# Tuning an antibody against a STAS-like domain

The target is a STAS-like domain-containing protein from Lactobacillales.

Target sequence: MVKISIMKELKSFSTNDDGDILFEILKKNLDDGNKVVVSFEGIHGLNSSFVNSAFIQLLDLYSFDFIKQNIGFESTNKQINKLILSRFAFETSKCTV

Starting antibody Fv: VH: QVQLVQSGAEVKKPGSSVKVSCKASGGDIDYWSISWVRQAPGQGLEWMGWIMRIIDMTNYAQKFQGRVIITADESSNTAYMELNSLKSEDTAVYYCAKDLDDFEEFLGRHSNELFDIWGQGTMVTVSS VL: DIVLTQTPLSLPVSLGDQASISCRSSQSLLDSDGNTLLHWYLQKPGQSPKLLIYKVSNRASGVPDRFSGSGSGTDFTLKISRVEAEDLGVYFCSQNLQNPPYTFGAGTKLELK

Computed backbone of the complex, before any changes:
């Protein structure tokens, strides 16, 4: 299991480009066969641009079940939880048609 | 209707670990936020942490960070709380509870009403 | 951490009395959706807590209308218009605002004189 701290790994976490940096880190670890935990310590809110690029983009490469079993989210708050969850729920409900 | 049923009372020695189970019925814990709250004898309620299973989201109170592990198993519809390096101060009744926030509707699954569900509590006694 | 201060800590009553319990928050409990996330629980002896009032003033299912909640800003009140024997126990206010930890008041023991 590999722990990735957003505050330690990224200089900022507000744009699609910022999200793409985290996405590549996640992809590399997942392709190497590691489970990953993403820490949100020190982060009090995120926007959809970052979440879409960092996490939702993973659906292009992996099933939702794989993401659920291999990525954990630690030290979140209610805003972060709702944003990540709503984005995954929206994309996966569209995929189940 | 919906119930949370916890594992039975435990007596533990200092330095050991305890794992309390919380089995849900009448609902799907994948779509719930489950909190763990403890109550020392004659004292108030202390929130320990929570889990949202569908995305494996967890958060722990700072006091318990590094000692508590909250997990859930979809196949058995059961949440777990493990507390390590037990001390006499950890003697308490441990509750699991469904949080008031209902993510089922948010995830496109219709839920009836806001509801409050607590497990019956699990007494954990830490003594030598 | 958000501190919830309850007063009184013990409230002796006679059956039929009106009871009033105060909870003060160290900060606003207003969330981004416009809800105030202050809740009230009753814990009877040997039982788990049960929700009475959520979001300041909304009675949970099955809760008698003799229970009412009110408040604004950081000051909140639970009232019982006529205390019955089944109302005895410890009352807690709680908050589950955006940033954990969720916290509870120390409790108010409603007991017979």
């Amino acid at each position: 299991m590999v722990k990735i701290s957003i505050m330690k790994e990224l200089k900022s976490f507000s744009t699609n480009d910022d999200g793409d940096i985290l996405f590549e880190i996640l992809k590399k670890n997942l392709d190497d066969g590691n489970k990953v935990v993403v820490s949100f310590e020190g982060i009090h809110g995120l926007n959809s641009s970052f979440v879409n690029s960092a996490f939702i983009q993973l659906l292009d490469l992996y099933s939702f079940d794989f993401i659920k079993q291999n990525i954990g989210f630690e030290s979140t708050n209610k805003q972060i939880n709702k944003l990540i969850l709503s984005r995954f729920a929206f994309e996966t409900s569209k995929c189940t048609v | 209707q919906v119930q949370l049923v916890q594992s039975g009372a435990e007596v533990k020695k200092p330095g050991s670990s305890v794992k309390v189970s919380c089995k849900a019925s009448g609902g799907d814990i994948d779509y719930w936020s489950i909190s763990w709250v403890r109550q020392a004898p004659g004292q108030g309620l202390e929130w320990m942490g929570w889990i949202m299973r569908i995305i494996d989201m967890t958060n722990y109170a700072q006091k318990f960070q590094g000692r508590v592990i909250i997990t859930a198993d979809e196949s058995s519809n059961t949440a777990y709380m493990e507390l390590n390096s037990l001390k006499s101060e950890d003697t308490a009744v441990y509750y699991c509870a469904k949080d008031l926030d209902d993510f089922e509707e948010f995830l496109g699954r219709h839920s009836n009403e806001l509801f409050d569900i607590w497990g019956q509590g699990t007494m954990v006694t830490v003594s030598s | 951490d958000i501190v919830l201060t309850q007063t009184p800590l013990s409230l002796p009553v006679s059956l039929g009395d009106q009871a009033s319990i105060s909870c003060r928050s160290s900060q606003s409990l207003l969330d981004s959706d416009g809800n105030t996330l202050l809740h009230w629980y009753l814990q009877k002896p040997g039982q788990s807590p049960k929700l009475l009032i959520y979001k300041v003033s909304n009675r949970a299912s099955g809760v008698p209308d003799r229970f009412s909640g009110s408040g604004s800003g950081t000051d909140f009140t639970l009232k019982i218009s006529r205390v019955e024997a089944e109302d005895l126990g410890v009352y807690f206010c709680s908050q589950n605002l955006q940033n954990p930890p969720y916290t509870f008041g120390a409790g108010t023991k409603l007991e017979l004189k």

Numbering is sequential along each chain. Antibody residues carry a VH or VL label, and unlabelled residues are the target's. All structures and binding effects here are computed, not measured.

In the starting model, VH CDR-H2 pairs its backbone with the target strand at Phe73 and Ser75 and covers a hydrophobic patch formed by Phe64, Phe73, Ile84, Leu85 and Phe88. CDR-H3 rests on the helix bearing Lys82 and Leu85, while VL CDR-L3 meets the polar stretch from Asn77 to Gln79.

## Trial 1: VH Asp30Asn

VH Asp30, in CDR-H1, only grazes Lys68. Does a neutral amide here bring stronger binding?

Result: No, predicted binding roughly matches the start, which remains the working design. The asparagine finds no lasting contact, suggesting that this charge matters little here.

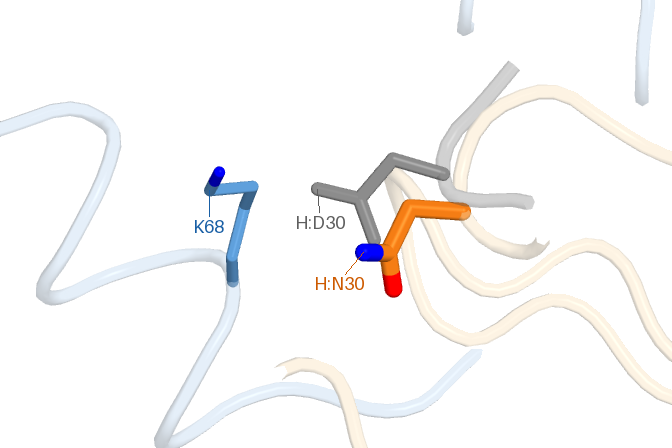
VH Asp30Asn near target Lys68, with the old side chain gray, the new one orange and target residues blue. Dashes in these pictures mark polar contacts in a single prediction; a bond that most other predictions lack is treated as absent in the text.

## Trial 2: VH Asp101Tyr + VL Asp33Gly

VH Asp101 in CDR-H3 brushes Lys78, and VL Asp33 in CDR-L1 forms a salt bridge with Lys82. Judge this variant: does binding drop?

Result: Yes, it drops in the prediction, and the pair is discarded. No reliable pose emerges. Removing two acids beside lysines plausibly costs attraction, though their effects cannot be separated.

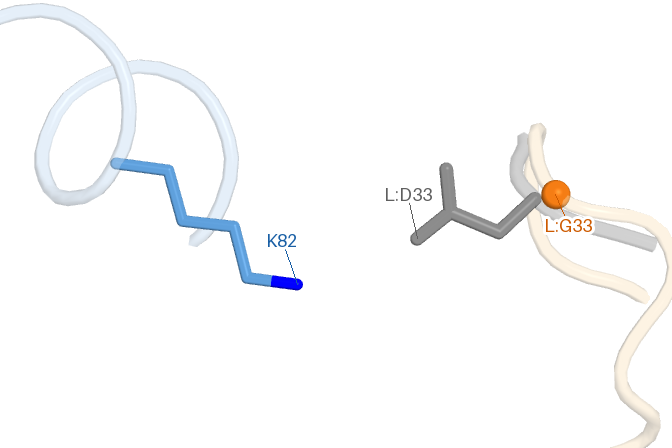
VL Asp33Gly laid onto the earlier pose, with target Lys82.

## Trial 3: VH Asn59Gln + VH Phe103Ile

VH Asn59 in CDR-H2 touches Ser75 and hydrogen-bonds to the Thr76 backbone. VH Phe103 in CDR-H3 lies against Lys82 and Leu85. Should we worry about changing them?

Result: Yes, predicted binding worsens greatly, so neither change stays. The model cannot place the antibody confidently. A longer amide may miss the backbone, or isoleucine may cover less of the helix.

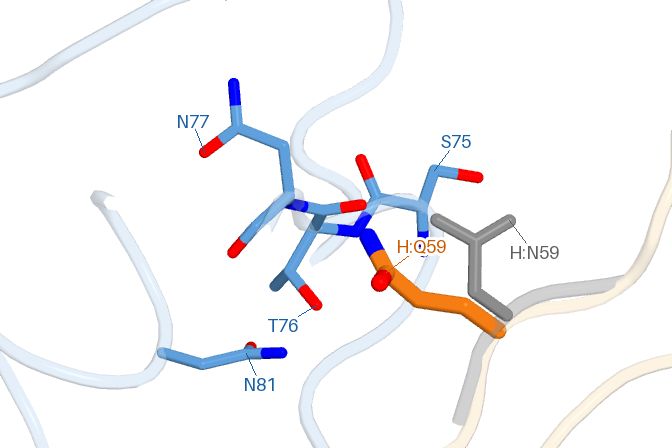
VH Asn59Gln laid onto the earlier pose, with target Ser75, Thr76, Asn77 and Asn81.

## Trial 4: VH His110Thr + VL Leu37Ser

VH His110 in CDR-H3 has no steady target contact, and VL Leu37 in CDR-L1 just reaches Lys78. Quick check on two smaller, polar residues: gain, loss or wash?

Result: A predicted gain, and both join the working design. The threonine still makes no steady contact and the serine only skims Lys78, so the contacts do not explain it.

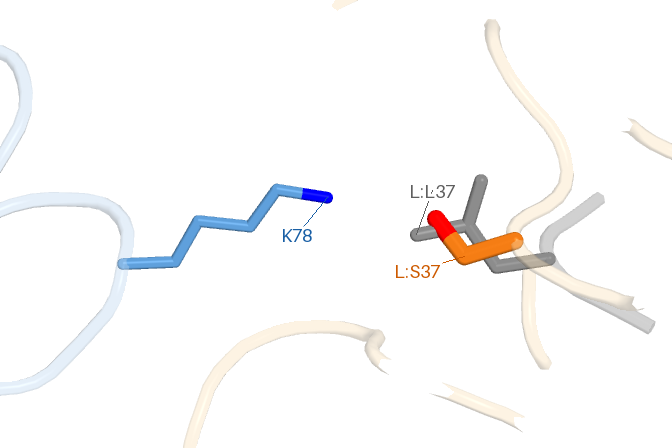
VL Leu37Ser with target Lys78.

## Trial 5: VH Thr58Ile + VL Pro100Leu

VH Thr58 in CDR-H2 shares backbone hydrogen bonds with Phe73 and Ser75. VL Pro100 in CDR-L3 rests on Asn77. Is this variant better, worse or the same?

Result: Far worse in predicted binding, and it is set aside. No dependable pose appears. Either larger hydrophobic side chain could disturb its loop's fit.

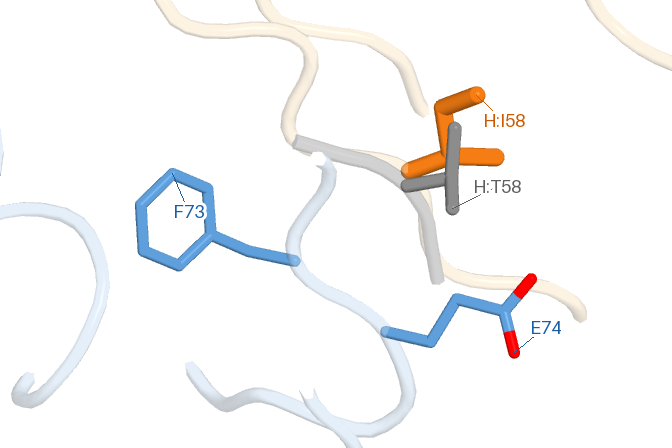
VH Thr58Ile with target Phe73 and Glu74.

## Trial 6: VH Met57Tyr + VH Thr58Asp

VH Met57 in CDR-H2 nestles among Phe73, Asn81, Ile84 and Leu85, next to the strand-pairing VH Thr58. If the working design acquires both changes, which way does binding move?

Result: Steeply downward, the model predicts, so both are dropped. The pose is uncertain. A rigid ring may not fit where flexible methionine does, or aspartate, a poor strand former, may weaken the pairing.

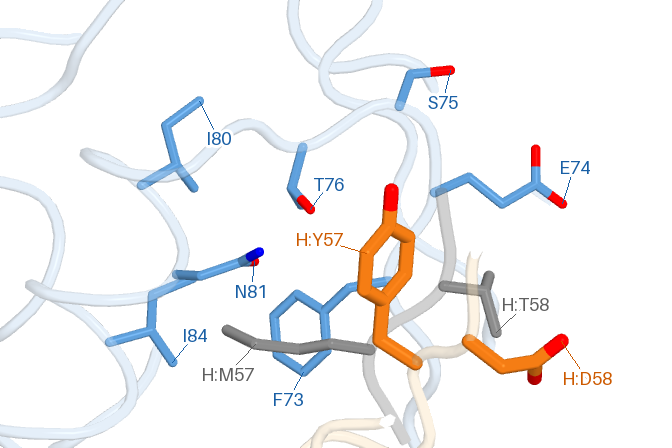
VH Met57Tyr + VH Thr58Asp with target Phe73, Glu74, Ser75, Asn81 and Ile84.

## Trial 7: VH Met52Leu + VH Phe103Trp

VH Met52 in CDR-H2 touches Leu85, while VH Phe103 now covers Asn81, Lys82 and Leu85. Do these changes strengthen binding?

Result: Yes, stronger binding is predicted, and both are kept. Each retains its partners, while VH Leu107 reaches Leu85 and VH Asn59 adds a hydrogen bond to the Ser75 backbone. The broader tryptophan ring may cover the helix better, though the leucine could also contribute.

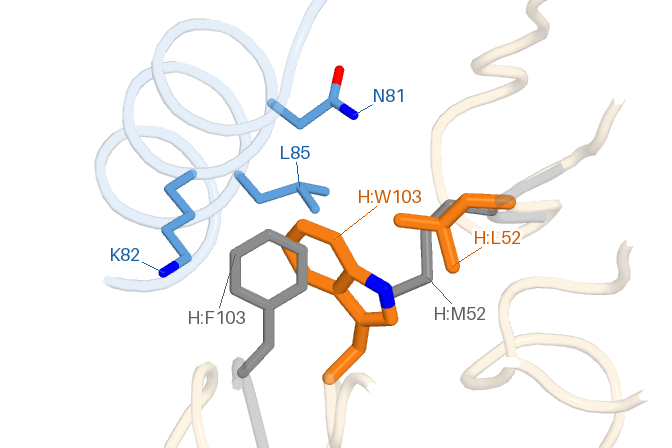
VH Met52Leu + VH Phe103Trp with target Asn81, Lys82 and Leu85.

## Trial 8: VH Met57Lys + VL Gln98Lys

VH Met57 sits in the hydrophobic patch. VL Gln98 in CDR-L3 contacts Asn77 and Gln79 and pairs its backbone with that of Lys78. Judge the two lysines: does binding fall?

Result: Yes, predicted binding falls sharply, and the variant is rejected. The antibody adopts a different pose in which neither lysine holds a contact. Burying a charge, or adding one near Lys78, probably disfavors the original arrangement.

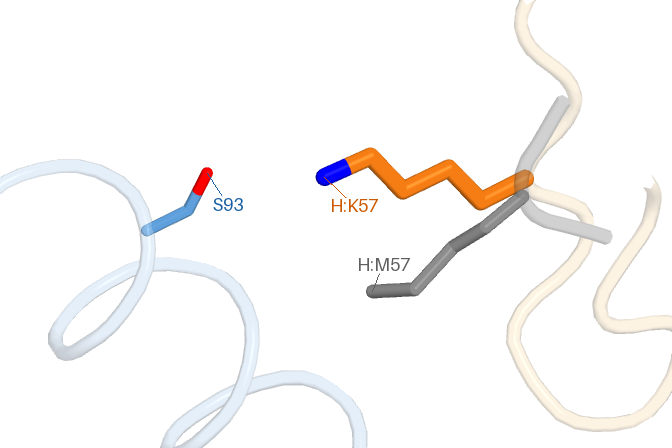
VH Met57Lys with target Ser93, the old binder laid onto the new pose.

## Trial 9: VH Ile54Ala + VH Asn59Ile

VH Ile54 in CDR-H2 lightly touches Lys68 and Leu85, and VH Asn59 hydrogen-bonds to Ser75 and Thr76. Is there any cause for concern?

Result: Yes, binding is predicted to be much weaker, and the working design stands. No trustworthy pose results. Isoleucine cannot make the amide's hydrogen bonds, a likely cost, but the smaller alanine may matter too.

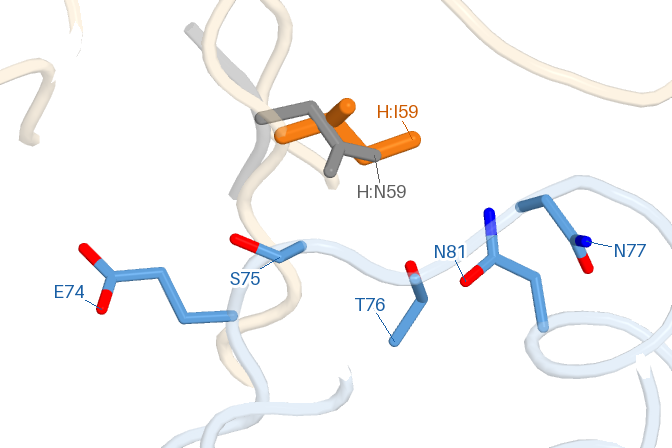
VH Asn59Ile with target Glu74, Ser75, Thr76, Asn77 and Asn81.

## Trial 10: VL Asn99Leu

VL Asn99 in CDR-L3 hydrogen-bonds to Asn77. Leucine is similar in size but nonpolar: gain, loss or wash?

Result: A large predicted loss, so asparagine stays. The model settles on no clear pose. As a lone change, this suggests that the position needs a hydrogen-bonding side chain.

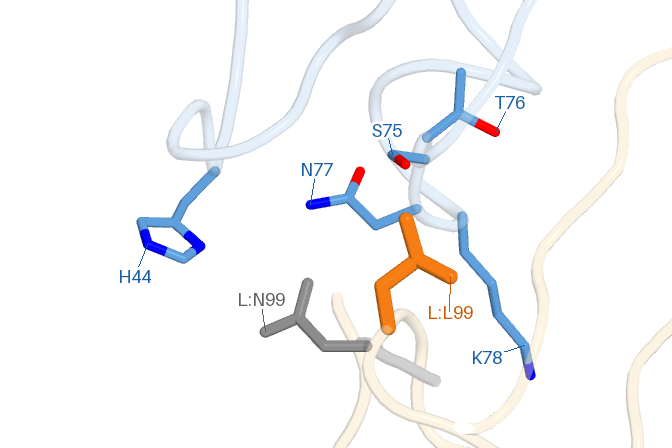
VL Asn99Leu laid onto the earlier pose, with target His44, Ser75, Thr76, Asn77 and Lys78.

## Trial 11: VL Gln98Leu + VL Pro100Thr

VL Gln98 lies along Asn77, Lys78 and Gln79, and VL Pro100 leans on Asn77. Does this variant bind better, worse or the same?

Result: Much worse, by prediction, and it is not kept. The leucine preserves the backbone bond and touches Lys78, but neither new residue holds Asn77 or Gln79. VH Asn59 also loses Ser75 and a hydrogen bond to Thr76, so the disturbance seems to spread across chains.

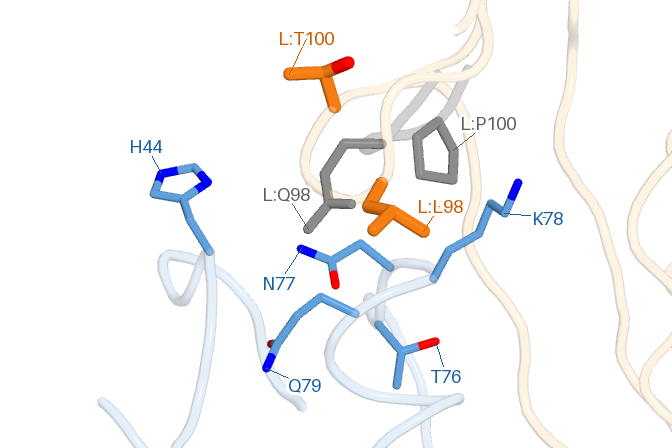
VL Gln98Leu + VL Pro100Thr with target His44, Thr76, Asn77, Lys78 and Gln79.

## Trial 12: VL Ser37Tyr

VL Ser37 makes only glancing contact with Lys78. With a large aromatic residue here, which way would binding move?

Result: Upward in the prediction, and tyrosine is carried forward. It grazes Lys78 and Lys82. Elsewhere, VH Ile54 settles on Leu85, VL Gln98 trades its Asn77 contact for a hydrogen bond to the Gln79 backbone, and VH Asn59 loses some hydrogen bonding. These mixed shifts offer no clear explanation.

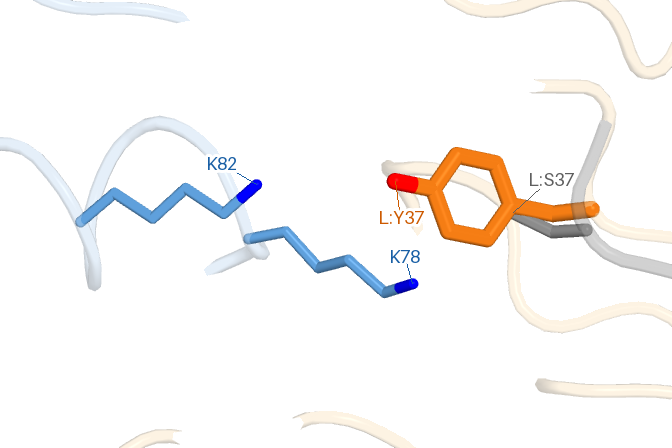
VL Ser37Tyr with target Lys78 and Lys82.

## Trial 13: VH Arg53Pro + VL Asn96Asp

VH Arg53 in CDR-H2 has no stable target partner. VL Asn96 in CDR-L3 hydrogen-bonds to Lys78 through its own backbone. Does this pair bring tighter binding?

Result: Yes, tighter binding is expected, and both enter the working design. The aspartate keeps that bond and adds a salt bridge to Lys78. The proline brushes Lys68, which gains a salt bridge with VH Asp30, and VL Tyr102 meets Lys78. Both changes make the antibody more negative, which probably suits these lysines.

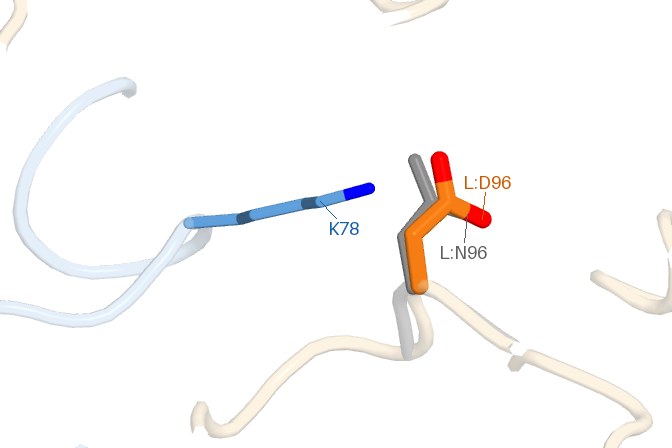
VL Asn96Asp with target Lys78.

## Trial 14: VH Ile55Met + VH Asp101Glu

VH Ile55 in CDR-H2 contacts Phe64, Phe73 and Phe88, while VH Asp101 now forms a salt bridge with Lys78. Judge the longer side chains: does binding drop?

Result: No, predicted binding climbs, and both are adopted. The methionine adds Lys68 and Leu85 to the aromatic contacts, and the glutamate bridges both Lys78 and Lys82. Extra reach at either position may outweigh the losses: Lys68's salt bridges with VH Asp30 and VH Glu74, and VL Tyr102's packing against Lys78.

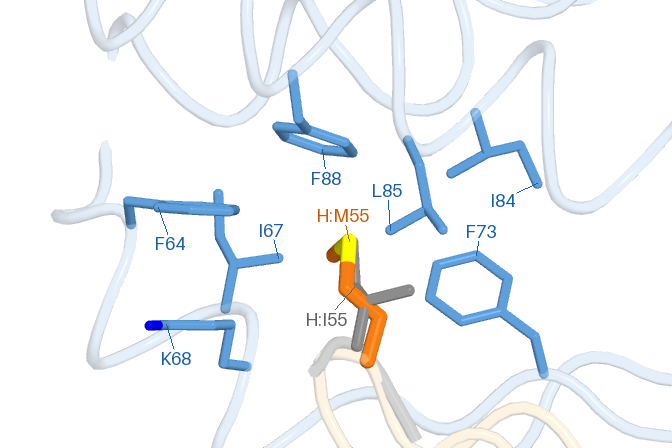
VH Ile55Met with target Phe64, Lys68, Phe73, Leu85 and Phe88.

## Trial 15: VL Pro100Asn

VL Pro100 still sits against Asn77. Should a more flexible, polar residue worry us?

Result: No, predicted binding is about unchanged, and the working design keeps proline. The asparagine has no steady contact, VL Gln98 loses its hydrogen bonds to Lys78 and Gln79, and VH Trp50 leaves Asn81. The contacts do not explain this tolerance, but proline itself appears dispensable.

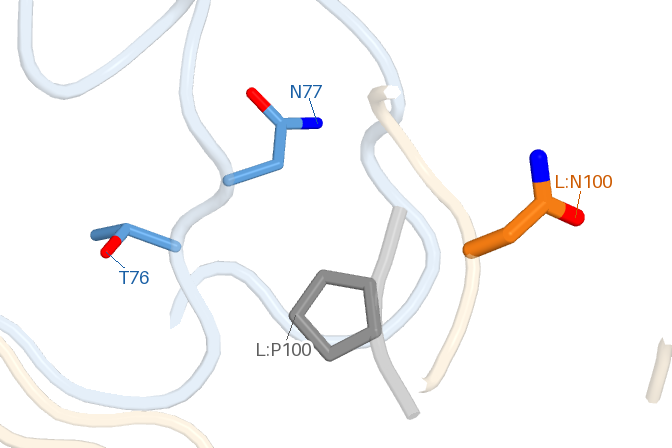
VL Pro100Asn with target Thr76 and Asn77.

## Trial 16: VH Asn59Leu + VH Glu101Trp

VH Asn59 touches Ser75 and bonds to the Thr76 backbone, while VH Glu101 pairs with Lys78 and Lys82. Gain, loss or wash?

Result: A large computed loss, so neither is retained. The leucine contacts Thr76 without a hydrogen bond, and the tryptophan merely skims Lys82. Losing the backbone bond, the salt bridges or both is the likely cause.

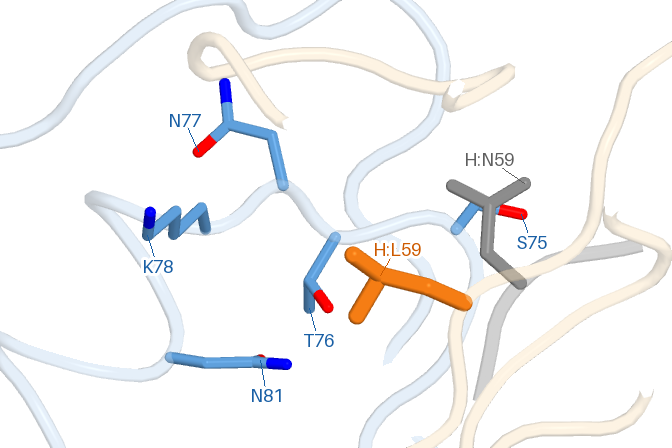
VH Asn59Leu with target Ser75, Thr76, Asn77, Lys78 and Asn81.

## Trial 17: VL Asn99Glu + VL Tyr102Phe

VL Asn99 now hydrogen-bonds to His44 and Asn77, and VL Tyr102, also in CDR-L3, scarcely reaches Lys78. Is the variant better, worse or the same?

Result: About the same in predicted binding, so the working design stands. The glutamate keeps both hydrogen bonds, the phenylalanine rests on Lys78, and VH Trp50 shifts from Thr76 to Asn77. Preserved hydrogen bonding may be why glutamate is tolerated where leucine is not.

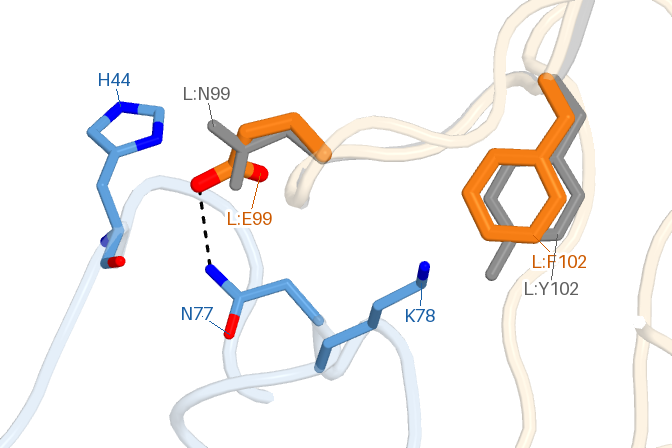
VL Asn99Glu + VL Tyr102Phe with target His44, Asn77 and Lys78.

## The final design and what the target wants

The best design comes from trial 14 and is predicted to bind far better than the start, with a confidently modelled interface. It carries VH Met52Leu + Arg53Pro + Ile55Met + Asp101Glu + Phe103Trp + His110Thr and VL Leu37Tyr + Asn96Asp.

Final sequence: VH: QVQLVQSGAEVKKPGSSVKVSCKASGGDIDYWSISWVRQAPGQGLEWMGWILPIMDMTNYAQKFQGRVIITADESSNTAYMELNSLKSEDTAVYYCAKDLEDWEEFLGRTSNELFDIWGQGTMVTVSS VL: DIVLTQTPLSLPVSLGDQASISCRSSQSLLDSDGNTYLHWYLQKPGQSPKLLIYKVSNRASGVPDRFSGSGSGTDFTLKISRVEAEDLGVYFCSQDLQNPPYTFGAGTKLELK

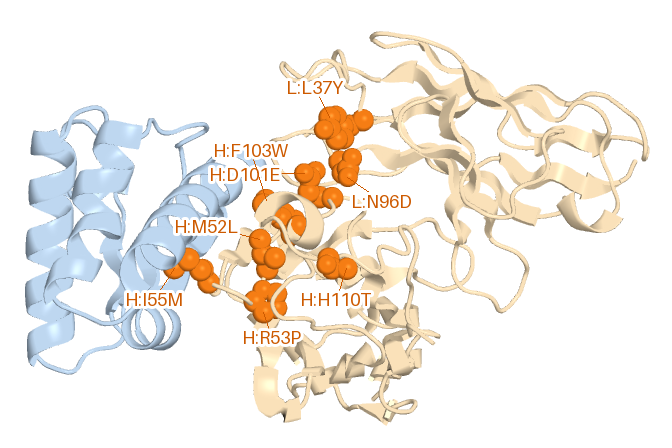
The final complex, with the target pale blue, the binder pale orange and side chains that differ from the start as orange spheres.

The predictions favor flexible hydrophobic side chains, VH Met55 and VH Met57, on the patch around Phe73 and Leu85, with a broad aromatic, VH Trp103, against the helix. They favor keeping the backbone pairing of VH Asp56 and VH Thr58 with the target strand, and the short amide of VH Asn59 beside Thr76. Around Asn77 they prefer polar residues, VL Gln98 and a hydrogen-bonding side chain at VL position 99. Facing Lys78 and Lys82, they favor acids such as VH Glu101 and VL Asp96.

They disfavor leucine at VL position 99, lysine or tyrosine at VH position 57, lysine or leucine at VL position 98, and removing acids near the target's lysines. Every variant replacing VH Thr58 or VH Asn59 is also predicted to bind far worse. Most of this evidence comes from paired changes, so it supports the overall pattern more firmly than any single substitution.